A phenylalanine on a loop stood out in the target site, where aromatic and aliphatic side chains were mixed with charged ones. The target was the molybdopterin synthase sulfur carrier subunit from Acetobacteraceae, and the binder was an antibody Fv. However plausible they seem, the structures and binding effects described here were computed, never measured.

Target sequence: MPRIELEYFAQLGEQAGRRAETRETSETTAAALYEELRAAYGFALPVGQMRVAVNAAFRPWTQSLKEGDHVVFIPPVSGG

Starting design: VH: QVQLQQPGAELVKPGASVKLSCKASGYISSVSTSNWVKQRPGQGLEWIGNIYPPKGDTNYNEKFKRKATLTVDTSSSTAYMQLSSLTSDDSAVYYCVRLVVGPTDYFYWGQGTLVTVSA VL: DIVMTQAAPSVSVTPGESVSISCRSSKSSLDDDEVIELYWFLQRPGQSPQLLIYRASNRASGVPDRFSGSGSGTAFTLRISRVEAEDVGVYYCLQISDGLMTFGAGTKLELK

Predicted complex (target, then binder):
């Protein structure tokens, strides 16, 4: 099972109780991984309101995940 | 504050190679890429390519695949671009640019290195 | 390959008035799952480019609210209201898609 490096911003970090983790997962896409985490941590935000970055590049939610990928979920931008 | 340090100028001969450096000071998130941008005198900006430092993955503008090689030394927080087989067309300012991705995007620009290829 | 077109190579504006700068992407046949991020930069004479707008419509830190970005799909606009002398320079749009960056050719802002 690939190991994925995760980083959490804002409310996601509060809900997960951590800012980062390494997670083994059988999920093959960014969307599927997010739904696994949603079930585990109770994240409220749906994928349609966020962006996902894999290895520091914005990707579609259908992006295939590989061993060691660094996946970050980016909540909506709030006004400055 | 994050700063990117580049040498001010390089004078090189046609046919030679040059390796440009870009040293970062201050903390930079690992959710970031090091990018290189070319600007000829009086001309616009051209993206050359980038590198994702944690894994060393690169993306290149096809125009520059045979010209530029990007590397990084994470222990010294330094990104490098080697330009090969230099011609007068390679005379330009070369910027390093760090793109940091998060809820707010940040672009950190170096001051640029002026490369002059002397015929 | 993607081409970013800024149709006007220059624009002239009277100080205190407004101007719009356009940017269009050749990737008009975009699939729904294509992720495109659009940015606007100002390069003042003798300086490195400065980020004004990220992700089409968000002002970068420290950028005055008289700068605004809009647009979606393939057509994007930077609007500058109450233009000041310090706004003189070359404006570039930048598209980032699938890890690749493409700049427009630039639009020079001049004062009348």
């Amino acid at each position: 099972m690939p190991r994925i490096e995760l980083e959490y911003f804002a409310q996601l970090g509060e809900q997960a109780g951590r800012r980062a983790e390494t997670r083994e997962t059988s999920e093959t896409t960014a969307a599927a991984l997010y739904e696994e985490l949603r079930a585990a941590y109770g994240f409220a935000l749906p994928v349609g309101q966020m962006r996902v970055a894999v290895n520091a590049a914005f990707r579609p939610w259908t992006q295939s995940l590989k061993e060691g990928d660094h996946v970050v979920f980016i909540p909506p931008v709030s006004g400055g | 504050q994050v700063q990117l340090q580049q040498p001010g100028a390089e004078l090189v001969k046609p046919g030679a190679s040059v390796k440009l450096s870009c040293k970062a000071s201050g903390y930079i998130s690992s959710v970031s890429t090091s990018n290189w941008v070319k600007q000829r005198p009086g001309q616009g900006l051209e993206w050359i390519g980038n590198i994702y430092p944690p894994k060393g993955d690169t993306n290149y503008n096809e125009k520059f695949k045979r010209k530029a090689t990007l590397t990084v030394d994470t222990s010294s927080s330094t990104a490098y671009m080697q330009l090969s087989s230099l011609t007068s067309d390679d005379s330009a300012v070369y910027y390093c640019v760090r793109l940091v991705v998060g809820p707010t995007d940040y672009f950190y620009w170096g001051q640029g290195t002026l490369v002059t290829v002397s015929a | 390959d993607i081409v970013m077109t800024q149709a006007a190579p220059s624009v002239s504006v009277t100080p205190g008035e407004s101007v719009s700068i356009s940017c269009r992407s050749s990737k008009s046949s975009l699939d729904d799952d294509e992720v495109i991020e659009l940015y606007w930069f100002l390069q003042r004479p003798g300086q490195s480019p400065q980020l004004l707008i990220y992700r089409a419509s968000n002002r970068a830190s420290g950028v005055p609210d008289r700068f605004s970005g809009s647009g979606s799909g393939t057509a994007f606009t930077l609007r500058i209201s109450r233009v000041e002398a310090e706004d003189v320079g070359v404006y570039y749009c930048l598209q980032i898609s699938d890890g690749l960056m493409t700049f427009g050719a630039g639009t020079k802002l001049e004062l009348k």

Residues were numbered sequentially along each chain, without an antibody numbering scheme. Each trial was compared with the baseline, the best design up to that point.

## Trial 1: light-chain Arg55

Tyrosine in place of light-chain Arg55, in CDR-L2, was predicted to be very harmful and was dropped. Both side chains lay against target Phe58, so the contacts did not explain the penalty.

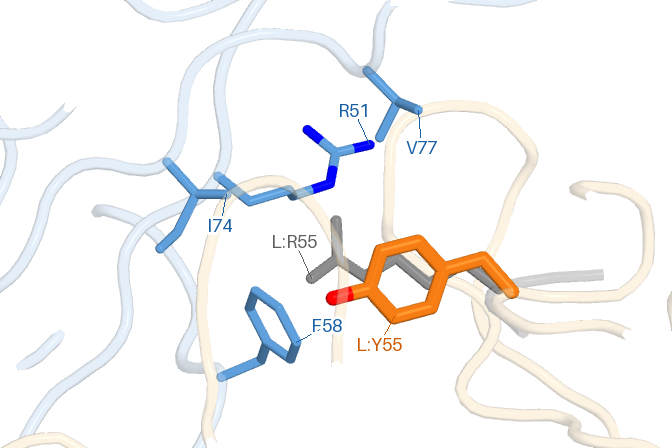
Light-chain Arg55 (gray) and its tyrosine replacement (orange), with target Arg51, Phe58, Ile74 and Val77 (blue). These views use one predicted model apiece and draw its polar contacts as dashes; the text follows the consensus of the predictions, so the two can differ.

## Trial 2: light-chain Glu37

With leucine in place of light-chain Glu37, in CDR-L1, the predicted effect was harmful, and glutamate stayed. Leucine kept the contact with target Phe58 and added Arg51, while light-chain Asp98 gained a backbone hydrogen bond to target Arg59. However, light-chain Val35 and Arg55 both lost Phe58. Those losses, or the removal of an acid near target Arg51, may have outweighed the gains.

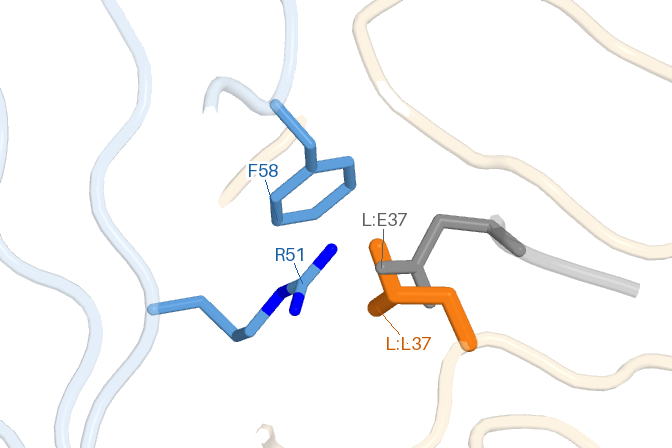
Leucine in place of light-chain Glu37, with target Arg51 and Phe58.

## Trial 3: CDR-H2, H3 and L1

Asparagine in place of heavy-chain Lys55, isoleucine in place of heavy-chain Val101, asparagine in place of light-chain Val35 and glycine in place of light-chain Glu37 were together predicted to be harmful. Ile101 added target Ala56 to its Phe58 contact, but the Lys55 salt bridge to target Asp69 disappeared, and both light-chain positions let go of Phe58. No single mutation could be blamed, and the baseline stood.

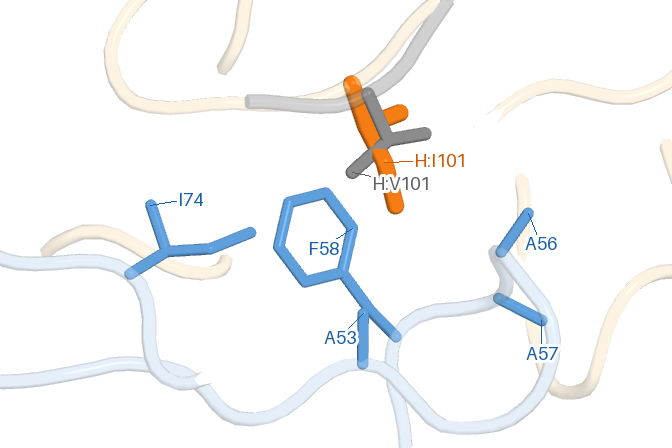
Isoleucine in place of heavy-chain Val101, with target Ala56, Ala57 and Phe58.

## Trial 4: heavy-chain Pro54

Lysine in place of heavy-chain Pro54, in CDR-H2, was predicted to be helpful and entered the baseline. Proline had made no lasting contact. Lysine formed a salt bridge with target Glu5 and rested against His70, probably because its long, positively tipped side chain could reach both strand residues. Heavy-chain Pro103 also picked up target Ile74.

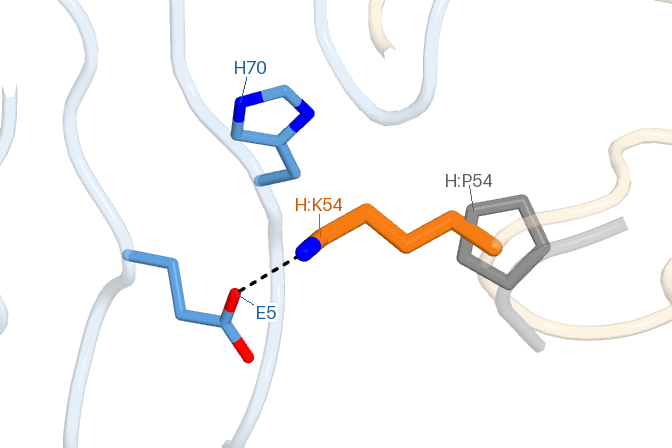
Lysine in place of heavy-chain Pro54, with target Glu5 and His70.

## Trial 5: heavy-chain Lys55

Tyrosine in place of the neighbouring heavy-chain Lys55 came out as very harmful in the prediction. Lysine had paired with target Asp69 and hydrogen-bonded to the Gly68 backbone, whereas tyrosine could not be placed reliably. Loss of the positive charge was a likely cause, and lysine was retained.

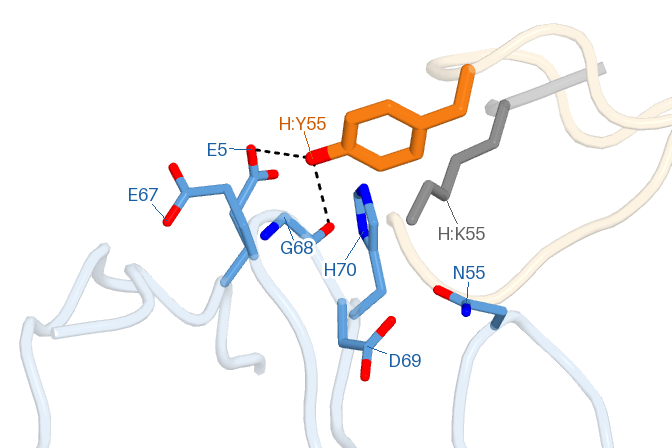
Tyrosine in place of heavy-chain Lys55, with target Gly68, Asp69 and His70.

## Trial 6: CDR-H2, H3 and L1

The heavy chain received asparagine in place of Lys55, tyrosine in place of Val101 and tryptophan in place of Thr104, alongside glutamine in place of light-chain Asp32. Predicted to be very harmful, the set was discarded. Tyr101 kept target Ala56 and Phe58, and Trp104 firmed up a marginal contact with Val77. Position 55 again lost its bonds to target Gly68 and Asp69, a plausible part of the cost. Heavy-chain Val31 and Pro103 also parted from target Ala56 and Ile74, respectively.

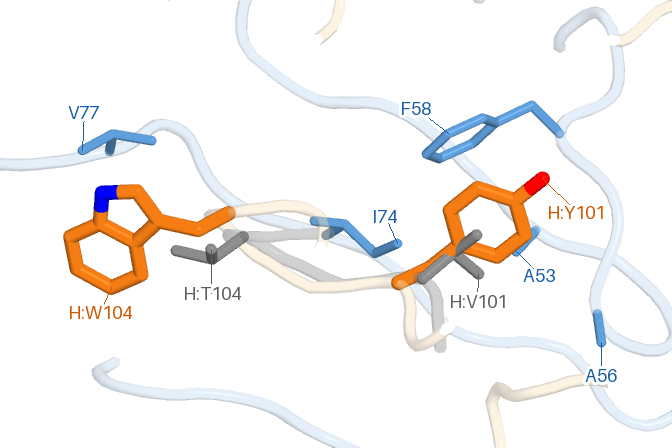
Tyrosine and tryptophan in place of heavy-chain Val101 and Thr104, with target Ala56, Phe58 and Val77.

## Trial 7: CDR-H1 and H2

Four heavy-chain mutations, leucine in place of Ser29, threonine in place of Ser30, phenylalanine in place of Ser32 and leucine in place of Lys54, were predicted to be severely harmful. None was kept. In the baseline, Ser30 hydrogen-bonded to target Glu7, and Lys54 engaged Glu5 and His70. Leucine could not supply that salt bridge, but all four new residues had uncertain placements, leaving the cause unresolved.

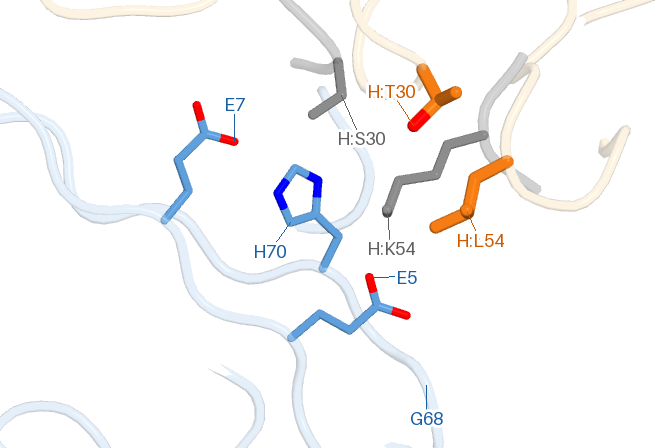
Leucine and threonine in place of heavy-chain Lys54 and Ser30, overlaid on the earlier pose, with target Glu5, Glu7 and His70.

## Trial 8: heavy-chain Val101

On its own, isoleucine in place of heavy-chain Val101 was predicted to be helpful and was carried forward. This CDR-H3 residue kept target Ala56 and Phe58 and added Ala57, suggesting that one extra carbon fitted the nonpolar loop surface better. Light-chain Asp33 also gained a backbone hydrogen bond to target Arg51. The accompanying mutations in trial 3 had apparently masked the benefit.

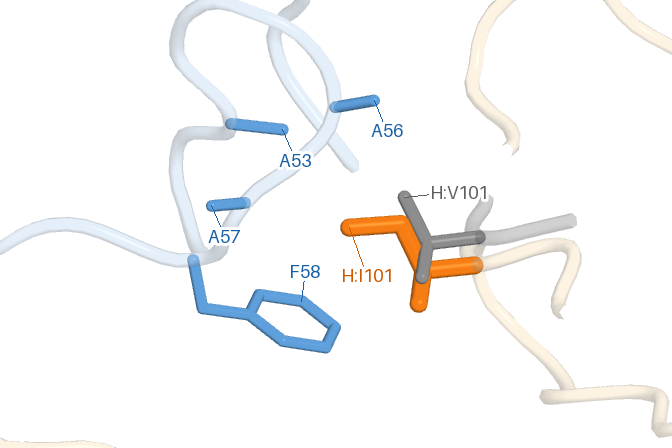
Isoleucine in place of heavy-chain Val101, with target Ala53, Ala56, Ala57 and Phe58.

## Trial 9: heavy-chain Ile101

Leucine in place of heavy-chain Ile101 was predicted to be harmless but no improvement, so isoleucine remained. Leucine held target Ala57 and Phe58, although both it and heavy-chain Val31 lost Ala56, and the new light-chain Asp33 hydrogen bond vanished. Those lost contacts therefore seemed dispensable.

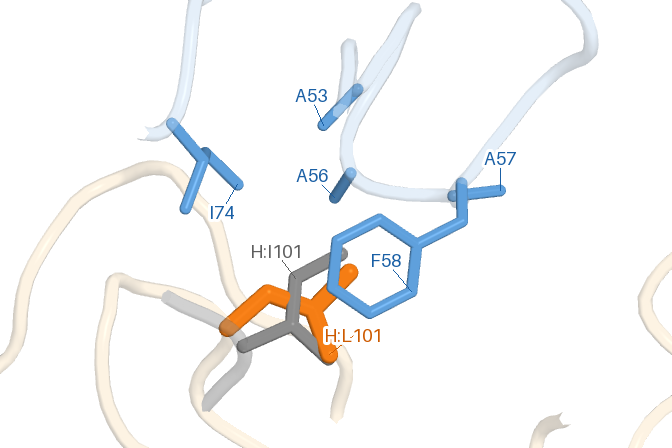
Leucine in place of heavy-chain Ile101, with target Ala56, Ala57 and Phe58.

## Trial 10: heavy-chain Thr33

A strongly harmful effect was predicted for isoleucine in place of heavy-chain Thr33, in CDR-H1, and threonine stayed. A glancing contact with target Ala56 became closer packing, while light-chain Asp33 lost its backbone bond to target Arg51. That loss had been tolerated in trial 9, so the contacts gave no clear explanation. Threonine's smaller size or hydroxyl may have mattered.

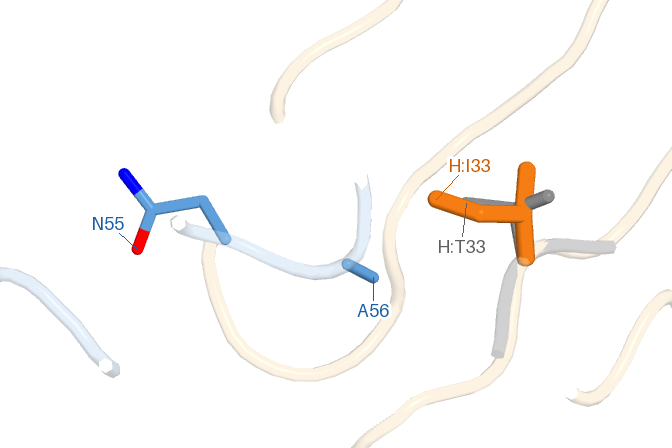
Isoleucine in place of heavy-chain Thr33, with target Asn55 and Ala56.

## Trial 11: CDR-H1, H3, L1 and L3

Asparagine in place of heavy-chain Val31, isoleucine in place of heavy-chain Pro103, aspartate in place of light-chain Glu37 and isoleucine in place of light-chain Asp98 were jointly predicted to be helpful. All four joined the baseline.

Asp37 traded packing against target Phe58 for a salt bridge with Arg51. Ile98 lay against target Arg59, where aspartate had found no stable partner. Ile103 kept target Phe9 and exchanged Ile74 and Val77 for Pro75, while Asn31 only grazed target Ala56 and Val72, which valine had covered. Elsewhere, light-chain Asp33 hydrogen-bonded to target Thr62 instead of Arg51, light-chain Asn58 reached target Val77, and heavy-chain Ser30 lost target Glu7. The new charge pair and nonpolar contacts may have driven the gain, but none was tested alone.

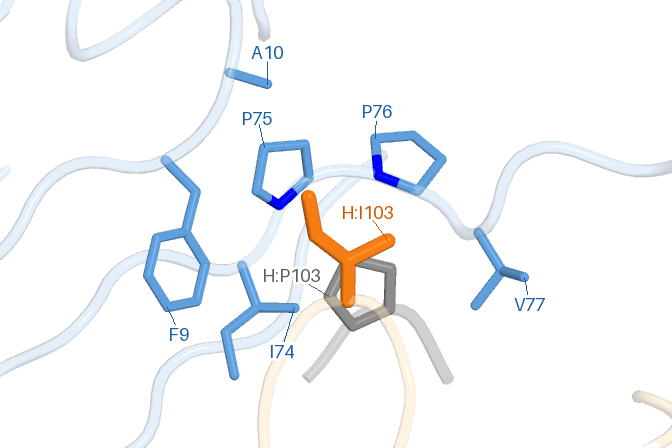
Isoleucine in place of heavy-chain Pro103, with target Phe9, Ile74, Pro75 and Val77.

## Trial 12: light-chain Val35

Isoleucine in place of light-chain Val35 was neutral in the prediction and was not adopted. Either CDR-L1 side chain leaned on target Arg51, and the extra carbon found no new partner.

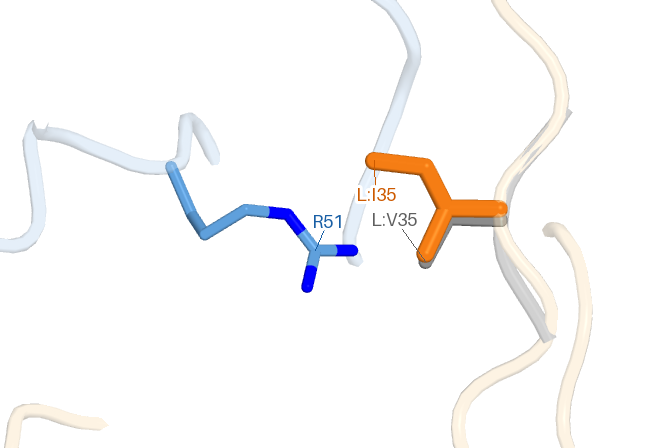
Isoleucine in place of light-chain Val35, with target Arg51.

## Trial 13: light-chain Asp33

Glutamate in place of light-chain Asp33, also in CDR-L1, was predicted to be harmless, with no gain to change the baseline. The longer acid stayed against target Pro60 but gave up the hydrogen bond to Thr62, which suggested that this bond contributed little.

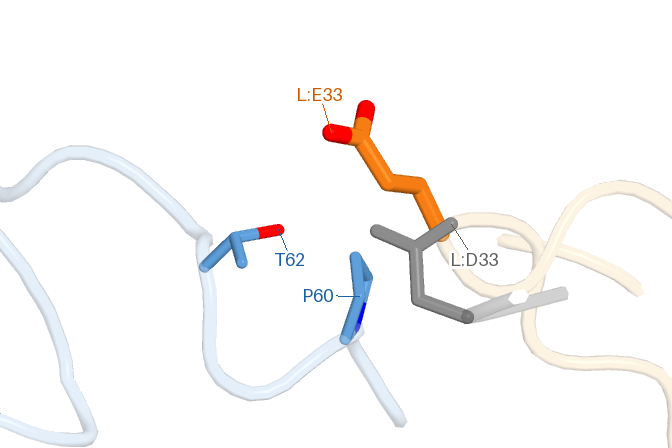
Glutamate in place of light-chain Asp33, with target Pro60 and Thr62.

## Trial 14: CDR-H2, H3 and L1

Arginine in place of heavy-chain Asp57, serine in place of heavy-chain Gly102, asparagine in place of light-chain Asp33 and threonine in place of light-chain Asp37 were predicted to be harmful as a group, and were dropped. Arg57 brought a positive charge near target Lys66, Asn33 left target Pro60 and Thr62, and Thr37 met target Phe58 instead of pairing with Arg51. Heavy-chain Lys55 also lost its bridge to target Asp69, and heavy-chain Ile101 lost Ala56. Poorer charge matching was a reasonable reading of the combined result.

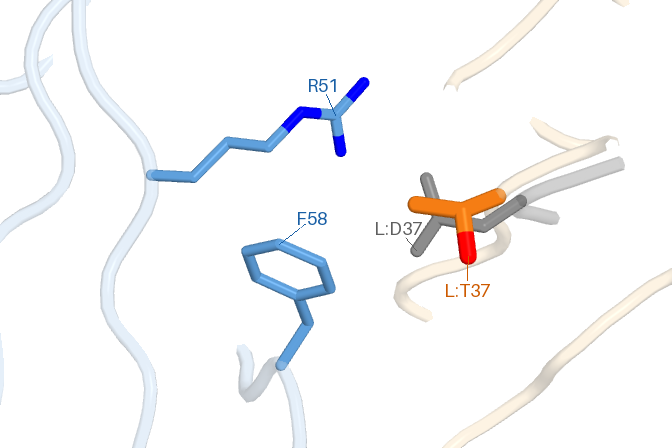
Threonine in place of light-chain Asp37, with target Arg51 and Phe58.

## Trial 15: light-chain Tyr39

For phenylalanine in place of light-chain Tyr39, in CDR-L1, the computed effect was very harmful, so tyrosine was kept. Tyrosine had only brushed target Phe58, and phenylalanine made no persistent contact. Light-chain Asp33 lost its seemingly expendable bond to target Thr62. These small changes did not account for the penalty; the hydroxyl may have supported the antibody's own loops.

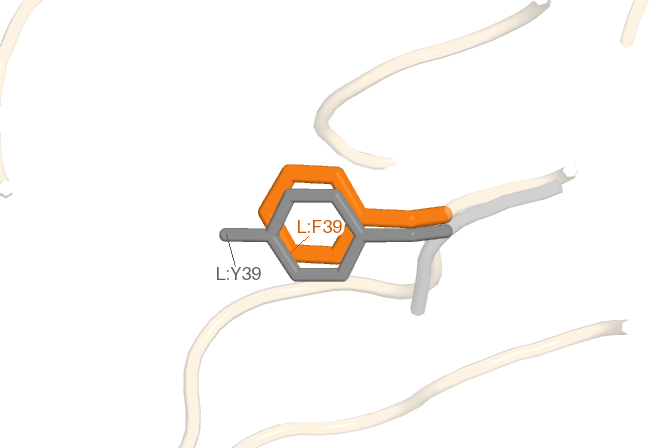
Phenylalanine in place of light-chain Tyr39, with the old binder overlaid on the new pose and no target residue near enough to draw.

## Trial 16: heavy-chain Ile103

Glutamate in place of heavy-chain Ile103, in CDR-H3, was predicted to be harmful and was rejected. It retained target Phe9 but lost Pro75, and light-chain Asp33 again lost its bond to target Thr62. A carboxylate probably suited this nonpolar patch poorly.

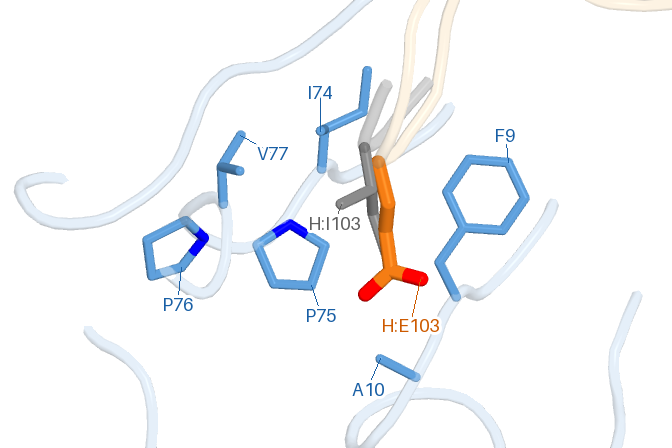
Glutamate in place of heavy-chain Ile103, with target Phe9, Ile74 and Pro75.

## The resulting design

The design from trial 11 was the best overall, with predicted binding far better than at the start. It carried heavy-chain Asn31, Lys54, Ile101 and Ile103 and light-chain Asp37 and Ile98, and its interface was modelled with confidence.

Final design: VH: QVQLQQPGAELVKPGASVKLSCKASGYISSNSTSNWVKQRPGQGLEWIGNIYPKKGDTNYNEKFKRKATLTVDTSSSTAYMQLSSLTSDDSAVYYCVRLVIGITDYFYWGQGTLVTVSA VL: DIVMTQAAPSVSVTPGESVSISCRSSKSSLDDDEVIDLYWFLQRPGQSPQLLIYRASNRASGVPDRFSGSGSGTAFTLRISRVEAEDVGVYYCLQISIGLMTFGAGTKLELK

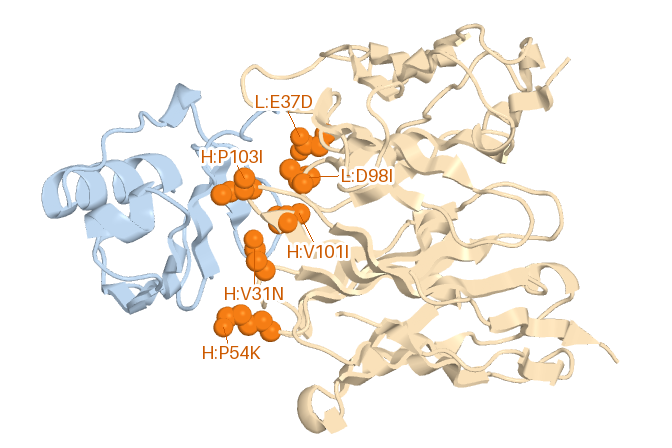
The final complex, with the target pale blue, the binder pale orange and side chains that differ from the start as orange spheres.

The predictions favored positive charges at heavy-chain 54 and 55, facing target Glu5 and Asp69, and an acid at light-chain 37, near target Arg51. They also favored aliphatic side chains in CDR-H3: isoleucine or leucine at heavy-chain 101 against target Ala57 and Phe58, and isoleucine at 103 against target Phe9 and Pro75. Heavy-chain Tyr52 (on target Asn55, Ala56 and His70), light-chain Tyr54 and Asn58 (on target Val77) and light-chain Ile98 (on target Arg59) extended the interface, though their individual worth was untested. Light-chain 33 and 35 tolerated conservative mutations.

The same predictions argued against removing the paired charges or putting an acid beside target Phe9. They also favored leaving heavy-chain Thr33 and light-chain Tyr39 and Arg55 alone, since the one replacement tried at each was very costly despite little change in contacts.